User: The target is a carbonic anhydrase from an unclassified Rutstroemia, possibly just one domain of it: MSDLTPIQEHILKANEAYAKSFTKIDLPVYPTKHYAIITCMDARINPLAAFGIKLGEAHIIRNGGGNVKEGMRSLLASTLHLETKEILVIKHTNCGLSTVSNWEAMKEVATNLGAKALLELETTVGHDIMPIDDLEEAVRKDVEYLKSSALIKDDVVISGWVYDIETGRVRKLL

The starting design is a 74-residue minibinder: MTAEEELEEEAVKTFKEEGFLAVLRNFVFLIKKEGAFSRPTIRKILLRVLKKLGFSPEEQEDALDVFDEYVDKN

Modelled complex:
């Protein structure tokens, strides 16, 4: 108790309150609405509220930039094993990945972590952090990647969206 | 352009596009398999590459130490 960080204490208190009102829910392991979203991990996005997702209805996959290549393991499990029939690729305005290049990222690693860390970067993350130069084109490319992938069944519906971080509005791009 | 100038330009490009490890792999090949360049010559080229890429003197020394270790192991 006294050895916990403030964040750890917060999580335990919040979970205690949550668990007190928790009732056994008879939900299956698969999402009941049979869809998944893949979107950015940006803390300013609340997918449950912004997209009306209730407990058990959809998979919510998040990473830097809402990137489908990085998310492929989860998308494969979702569509092939867990009955998902629709994927929504949702990227957002003012994403942090739109402000950094692959070179700048590598240089930051070298400066803050050293040259040996650059070697580890190549063997773990790779040299391509998949920066976003053009938001709409990034969405189109990710959707096309999924549509052309042998790992995603042909009957899976795939769409691309832009979420406006300043207004909370989402629009369908394709 | 001289062979050294061409190698330097290629290494700058490789570093930016593929990363430090790709540069080191190419350099080990040139030193140990082709023998076209000596290790001291390649080390000088790497130093010039690091300077062109904006590495500080401390970062240059660190990268050269990593190069030395990599060549010794490979």
């Amino acid at each position: 108790m006294s050895d916990l960080t403030p964040i750890q204490e917060h999580i335990l208190k919040a979970n205690e309150a949550y668990a007190k009102s928790f009732t056994k829910i008879d939900l299956p392991v698969y999402p009941t609405k049979h869809y998944a979203i893949i979107t950015c991990m940006d803390a300013r996005i609340n997918p449950l509220a912004a997209f009306g997702i209730k407990l058990g209805e959809a998979h919510i996959i998040r990473n830097g930039g809402g990137n489908v290549k990085e998310g492929m393991r989860s998308l494969l499990a979702s569509t092939l094993h867990l009955e998902t029939k629709e994927i929504l690729v949702i990227k957002h305005t003012n994403c942090g990945l739109s402000t950094v290049s692959n070179w700048e990222a590598m240089k930051e690693v070298a400066t803050n972590l050293g040259a040996k860390a650059l070697l580890e970067l190549e063997t773990t993350v790779g040299h391509d952090i998949m920066p976003i130069d053009d938001l709409e084109e990034a969405v189109r490319k990710d959707v096309e990647y999924l549509k052309s992938s042998a790992l995603i069944k042909d009957d899976v519906v795939i769409s691309g969206w832009v979420y406006d971080i300043e207004t909370g509005r989402v629009r369908k791009l394709l | 352009m001289t062979a050294e100038e061409e190698l330097e330009e290629e290494a700058v490009k490789t570093f930016k596009e593929e990363g430090f490890l790709a540069v080191l792999r190419n350099f080990v090949f040139l030193i140990k398999k082709e023998g076209a360049f000596s290790r001291p010559t390649i080390r000088k080229i790497l130093l010039r590459v690091l300077k062109k890429l904006g590495f500080s003197p401390e970062e240059q020394e660190d990268a050269l130490d990593v190069f030395d270790e990599y060549v010794d192991k490979n």

How does it sit on the target?

Model: It lies against a mostly helical patch. All structures and binding effects here come from computation, not measurement.

The binder's F15, K16, L53 and F55 gather around target W103. Binder F20, L21, L24 and V66 cover target L119, with F20 also reaching A115 and L118. Among the polar contacts, binder E59 and E69 form salt bridges with target K107 and K116, respectively, while D62 hydrogen-bonds to the backbone of target A115, and the backbone of E17 bonds to target H127.

User: What does the first round, D62Q, do?

Model: It ranks worse than the start. In the binder's fourth helix, D62 bonds to the target's A115 backbone, whereas the longer, neutral glutamine cannot be placed reliably. The short carboxylate may fit these surroundings better.

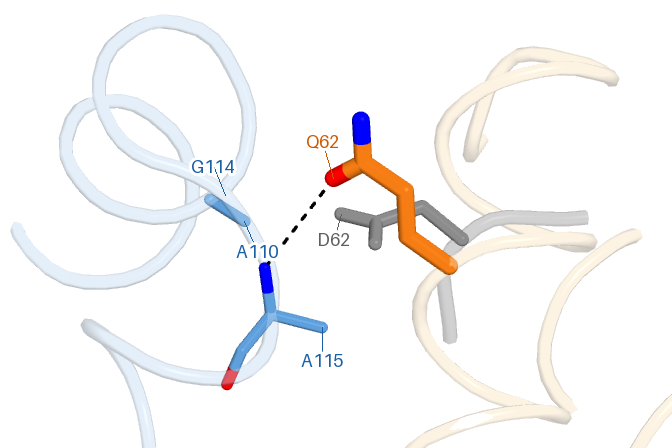
D62Q near target A110, G114 and A115, with the old side chain gray, the new one orange and target residues blue. Dashes in these pictures mark polar contacts in a single prediction; only those that persist from model to model count as bonds in the text.

User: How about E18R, in the first helix?

Model: The ranking is essentially unchanged. Both side chains only graze target E122 and H127, which probably explains why reversing the charge matters so little.

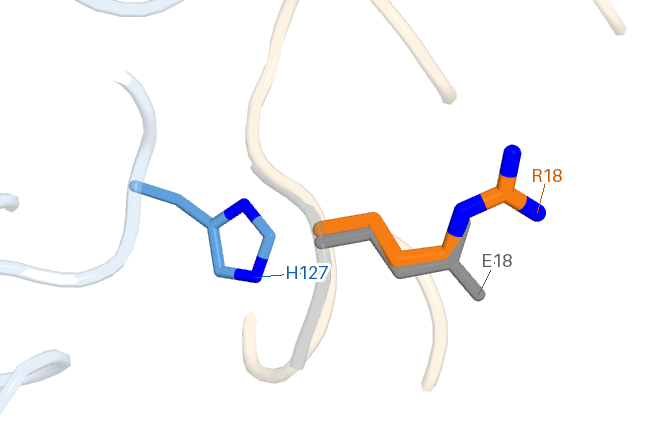
E18R beside target H127.

User: And D62E?

Model: This mutation is expected to reduce affinity. Glutamate keeps the charge but loses the bond to target A115, merely brushing it and G114. Binder L21 gains a backbone bond to target E122, while F20 leaves target A115. Charge alone seems insufficient, and the extra methylene may spoil the geometry.

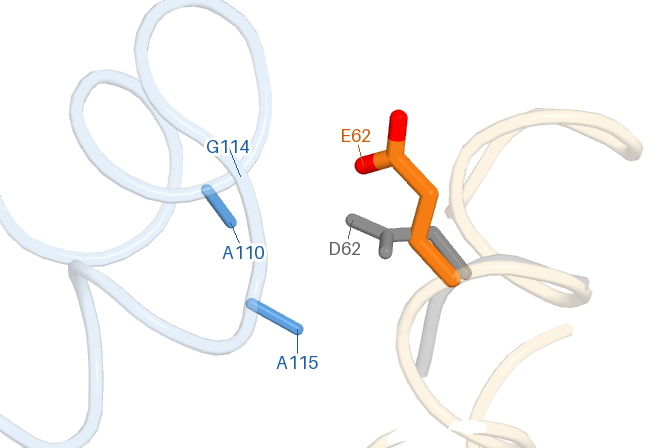
D62E with target A110, G114 and A115.

User: What happens with L21F, in the second helix?

Model: The modelled interaction gets weaker. Phenylalanine retains leucine's contacts with target L119 and E122, and the binder's backbone at 20 and 21 now bonds to E122. However, binder F20 loses target A115, and the salt bridge from binder E69 to target K116 breaks. The bulkier ring may shift how the binder sits.

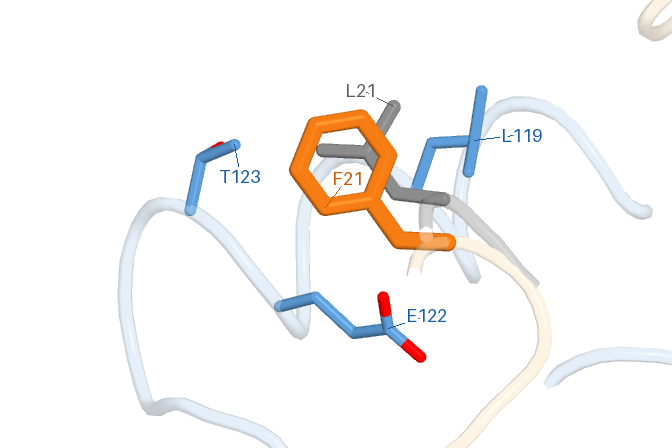
L21F with target L119, E122 and T123.

User: What about E59K, in the fourth helix?

Model: It ranks better and becomes the current lead. Glutamate paired with target K107 and bonded to T111. Lysine gives up the salt bridge but still rests against T111, now bonding to its backbone. Backbone hydrogen bonds also appear from binder F20 and L21 to target E122, and from L53 to target K107. A slight resettling of the binder may outweigh the lost charge pair.

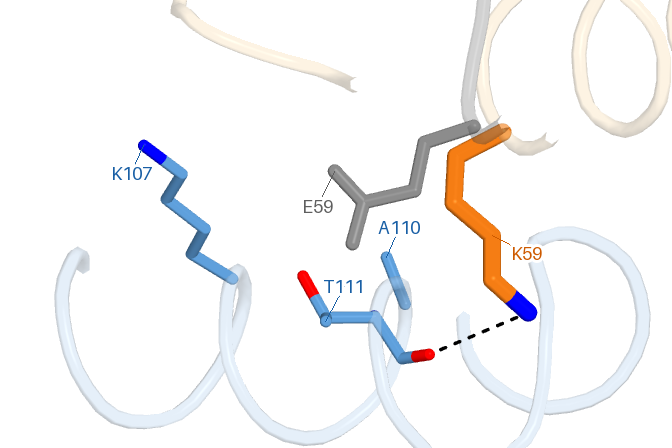
E59K with target K107, A110 and T111.

User: With K59 in place, how does D62Q fare?

Model: Worse than the current lead in the ranking. Aspartate's bond to the target's A115 backbone gives way to faint contact with G114 and A115, a plausible cause. The backbone bond to target H127 also moves from binder E17 to K16.

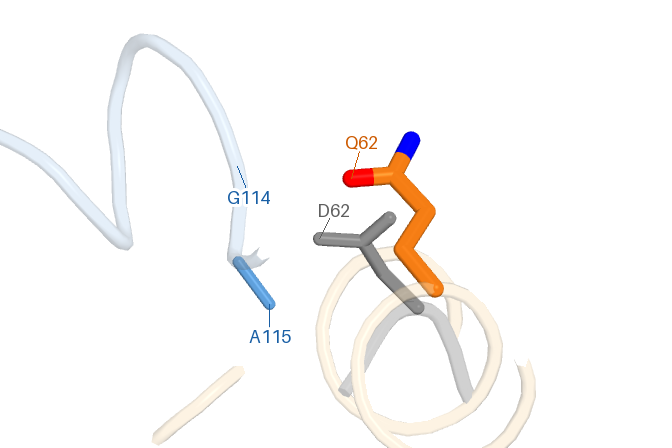
D62Q beside target G114 and A115.

User: And L24F, in the second helix?

Model: Affinity is expected to fall. Leucine and phenylalanine both lie against target L119, so the contacts don't explain the difference.

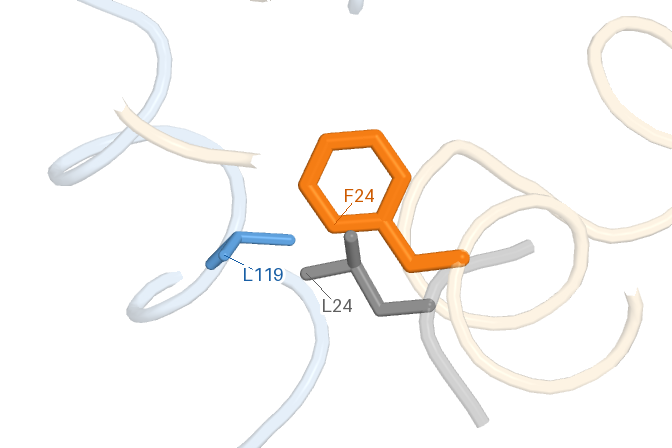
L24F next to target L119.

User: What does E18Q do?

Model: The modelled interaction stays about as strong. With or without its charge, this binder residue only skims target H127.

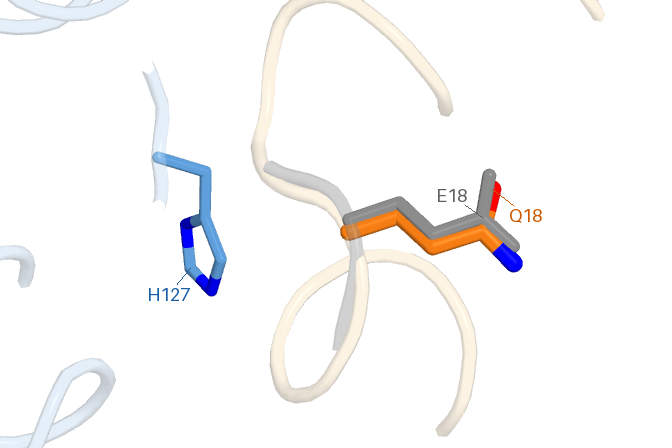
E18Q beside target H127.

User: What about G19E+F20E+G54L together?

Model: That ranks far worse. Binder F20 had nestled against target L118, its backbone bonding to E122, while loop glycines G19 and G54 lay lightly against target E122 and H127, and K107, respectively. None of the replacements has a dependable position. New acids near target E122 could be repelled, and losing glycines could strain the loops, but the causes can't be separated.

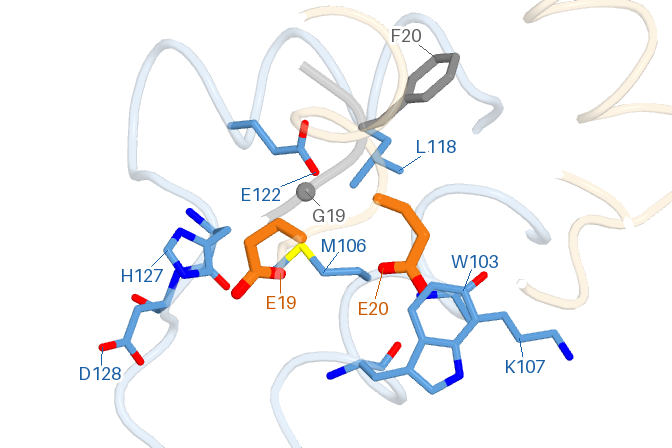
F20E and G19E laid onto the earlier design's pose, with target W103, M106, K107, L118, E122, H127 and D128.

User: And G19N+F20M+F55T?

Model: The modelled interaction becomes far weaker, and all three new residues are placed uncertainly. Besides changing G19, this removes the binder's aromatic rings from against target L118 (F20) and target W103 and A110 (F55). Flexible methionine and small, polar threonine may cover those surfaces poorly, though no mutation can be singled out.

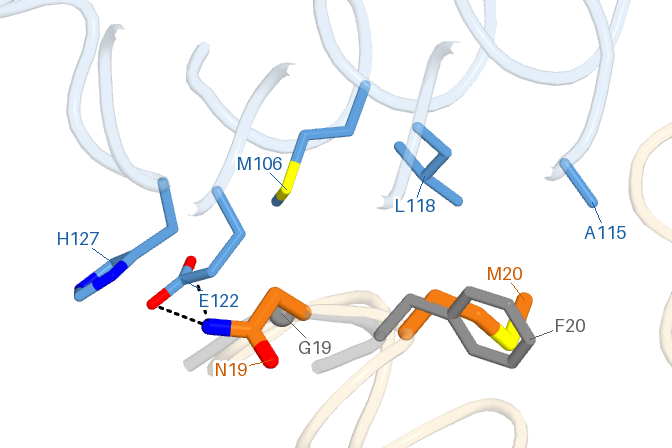
F20M and G19N with target M106, A115, L118, E122 and H127.

User: How does G19E+F20L+L53I do?

Model: A large drop in affinity is expected, again with no trustworthy placement. Binder L53, in the third helix, had touched target W103 and made a backbone bond to K107, and isoleucine's branching may fit less well. All three combinations alter both G19 and F20, so either could be a shared cause.

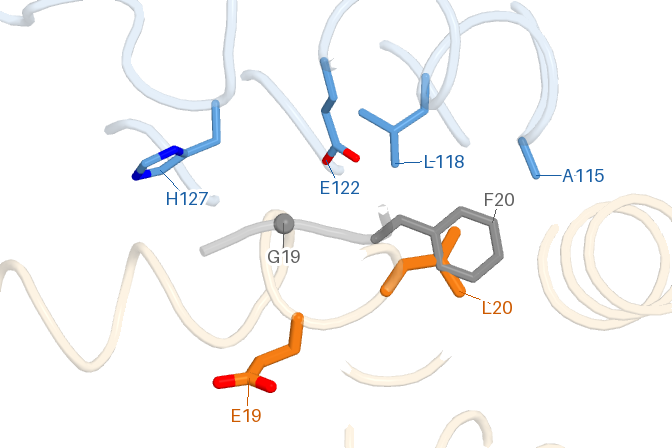
F20L and G19E laid onto the earlier design's pose, with target A115, L118, E122 and H127.

User: What about E18L?

Model: It ranks level with the current lead, which still carries only E59K. Leucine, like glutamate, hardly meets target H127. Binder K16 gains a backbone bond to that histidine, without evident benefit.

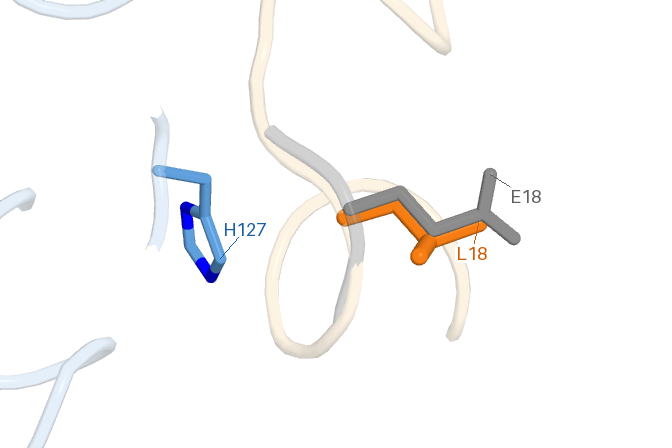
E18L beside target H127.

User: What comes of E17N+D62Q+A63F?

Model: The modelled interaction gets stronger, and all three mutations enter the current lead. Binder A63, in the fourth helix, scarcely reached target A115, whereas phenylalanine spreads across A110, A115 and L118. N17 retains the backbone bond to target H127, and Q62 this time keeps the bond to the A115 backbone. Binder K59 gains contact with target G114, while F20 and L24 lose target L118 and L119, respectively.

Filling that hydrophobic space is a plausible explanation, especially as D62Q alone ranked worse, but A63F is never tested by itself.

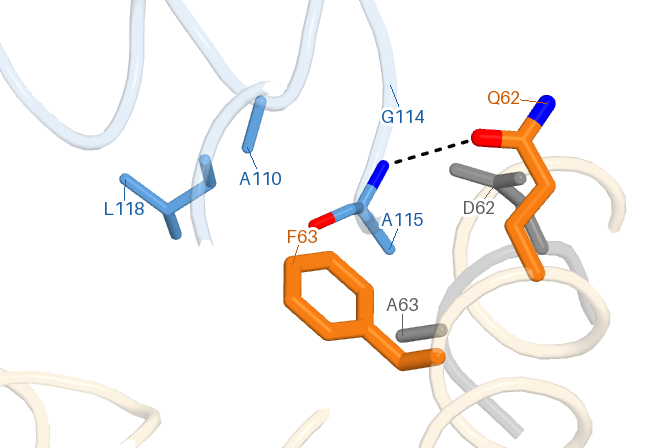
A63F and D62Q with target A110, G114, A115 and L118.

User: And K59I on top of that?

Model: It is expected to enhance affinity, and is carried forward. Lysine bonded to the target's T111 backbone and leaned on T111 and G114, while isoleucine makes only light contact with those residues and A110. The contacts don't account for the gain; perhaps a compact, uncharged side chain costs less to place beside this surface.

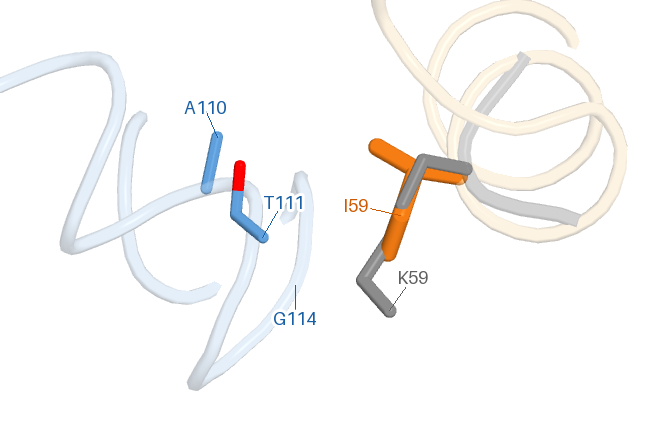
K59I with target A110, T111 and G114.

User: What does F20L+L53I+F63Y do?

Model: It ranks far worse. Binder L20 keeps the backbone bond to target E122 and adds contact with L119, and Y63 covers the same target residues as phenylalanine. I53 still meets target W103 but loses the backbone bond to K107, and binder F55 comes away from W103. Looser packing around that tryptophan, or a hydroxyl in a hydrophobic patch, could be responsible.

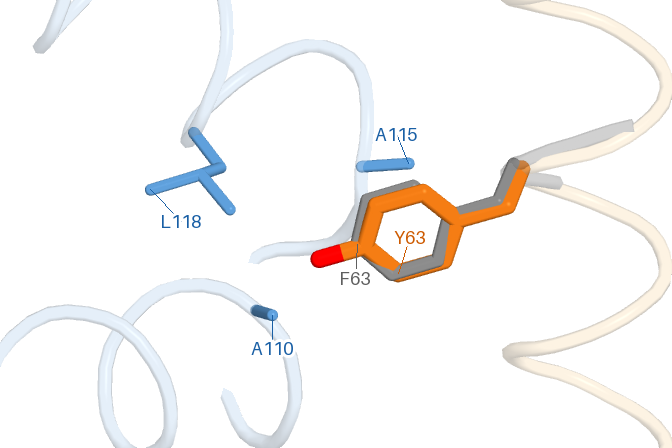
F63Y with target A110, A115 and L118.

User: And E18N?

Model: No real change in affinity is expected, so the current lead keeps E18. Either residue bonds to target H127 through the backbone, which needs no particular side chain.

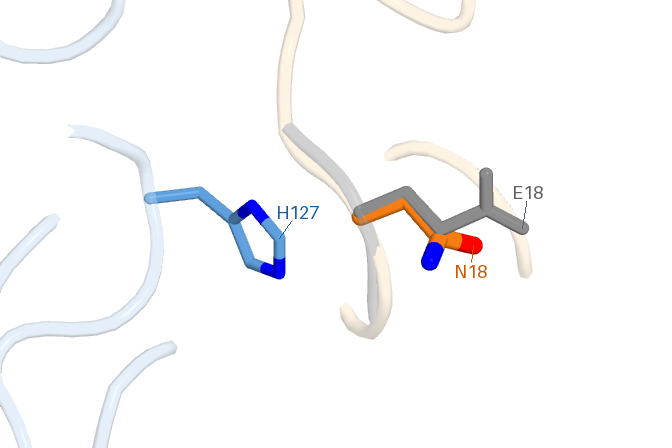
E18N beside target H127.

User: Which design is best overall?

Model: The one carrying E17N+E59I+D62Q+A63F, which ranks far better than the start and has a confidently predicted interface: MTAEEELEEEAVKTFKNEGFLAVLRNFVFLIKKEGAFSRPTIRKILLRVLKKLGFSPEIQEQFLDVFDEYVDKN

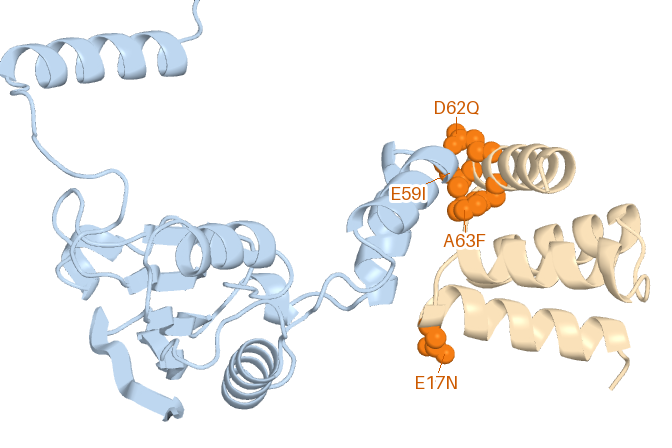
The final complex, with the target pale blue, the binder pale orange and side chains that differ from the start as orange spheres.

User: What does this target want from a binder?

Model: The predictions favor hydrophobic coverage of its helical patch. Binder F15, L53, F55 and K16 surround target W103, F63 covers target A110, A115 and L118, L21 meets target L119, and V66 meets target A115 and K116. Backbone hydrogen bonds run from binder 17 and 18 to target H127, from 20 and 21 to E122, and from 53 to K107.

At binder position 59, isoleucine is preferred to lysine, and lysine to glutamate, so the original salt bridge looks dispensable. Position 62 seems to need a side chain that bonds to the target's A115 backbone: aspartate, or glutamine in the company of N17 and F63. Position 18 tolerates every replacement tried.

The predictions argue against phenylalanine at 21 or 24, and against lengthening D62 alone. They also favor keeping F20, since every combination replacing it ranks far worse, although its own share of those losses is never isolated.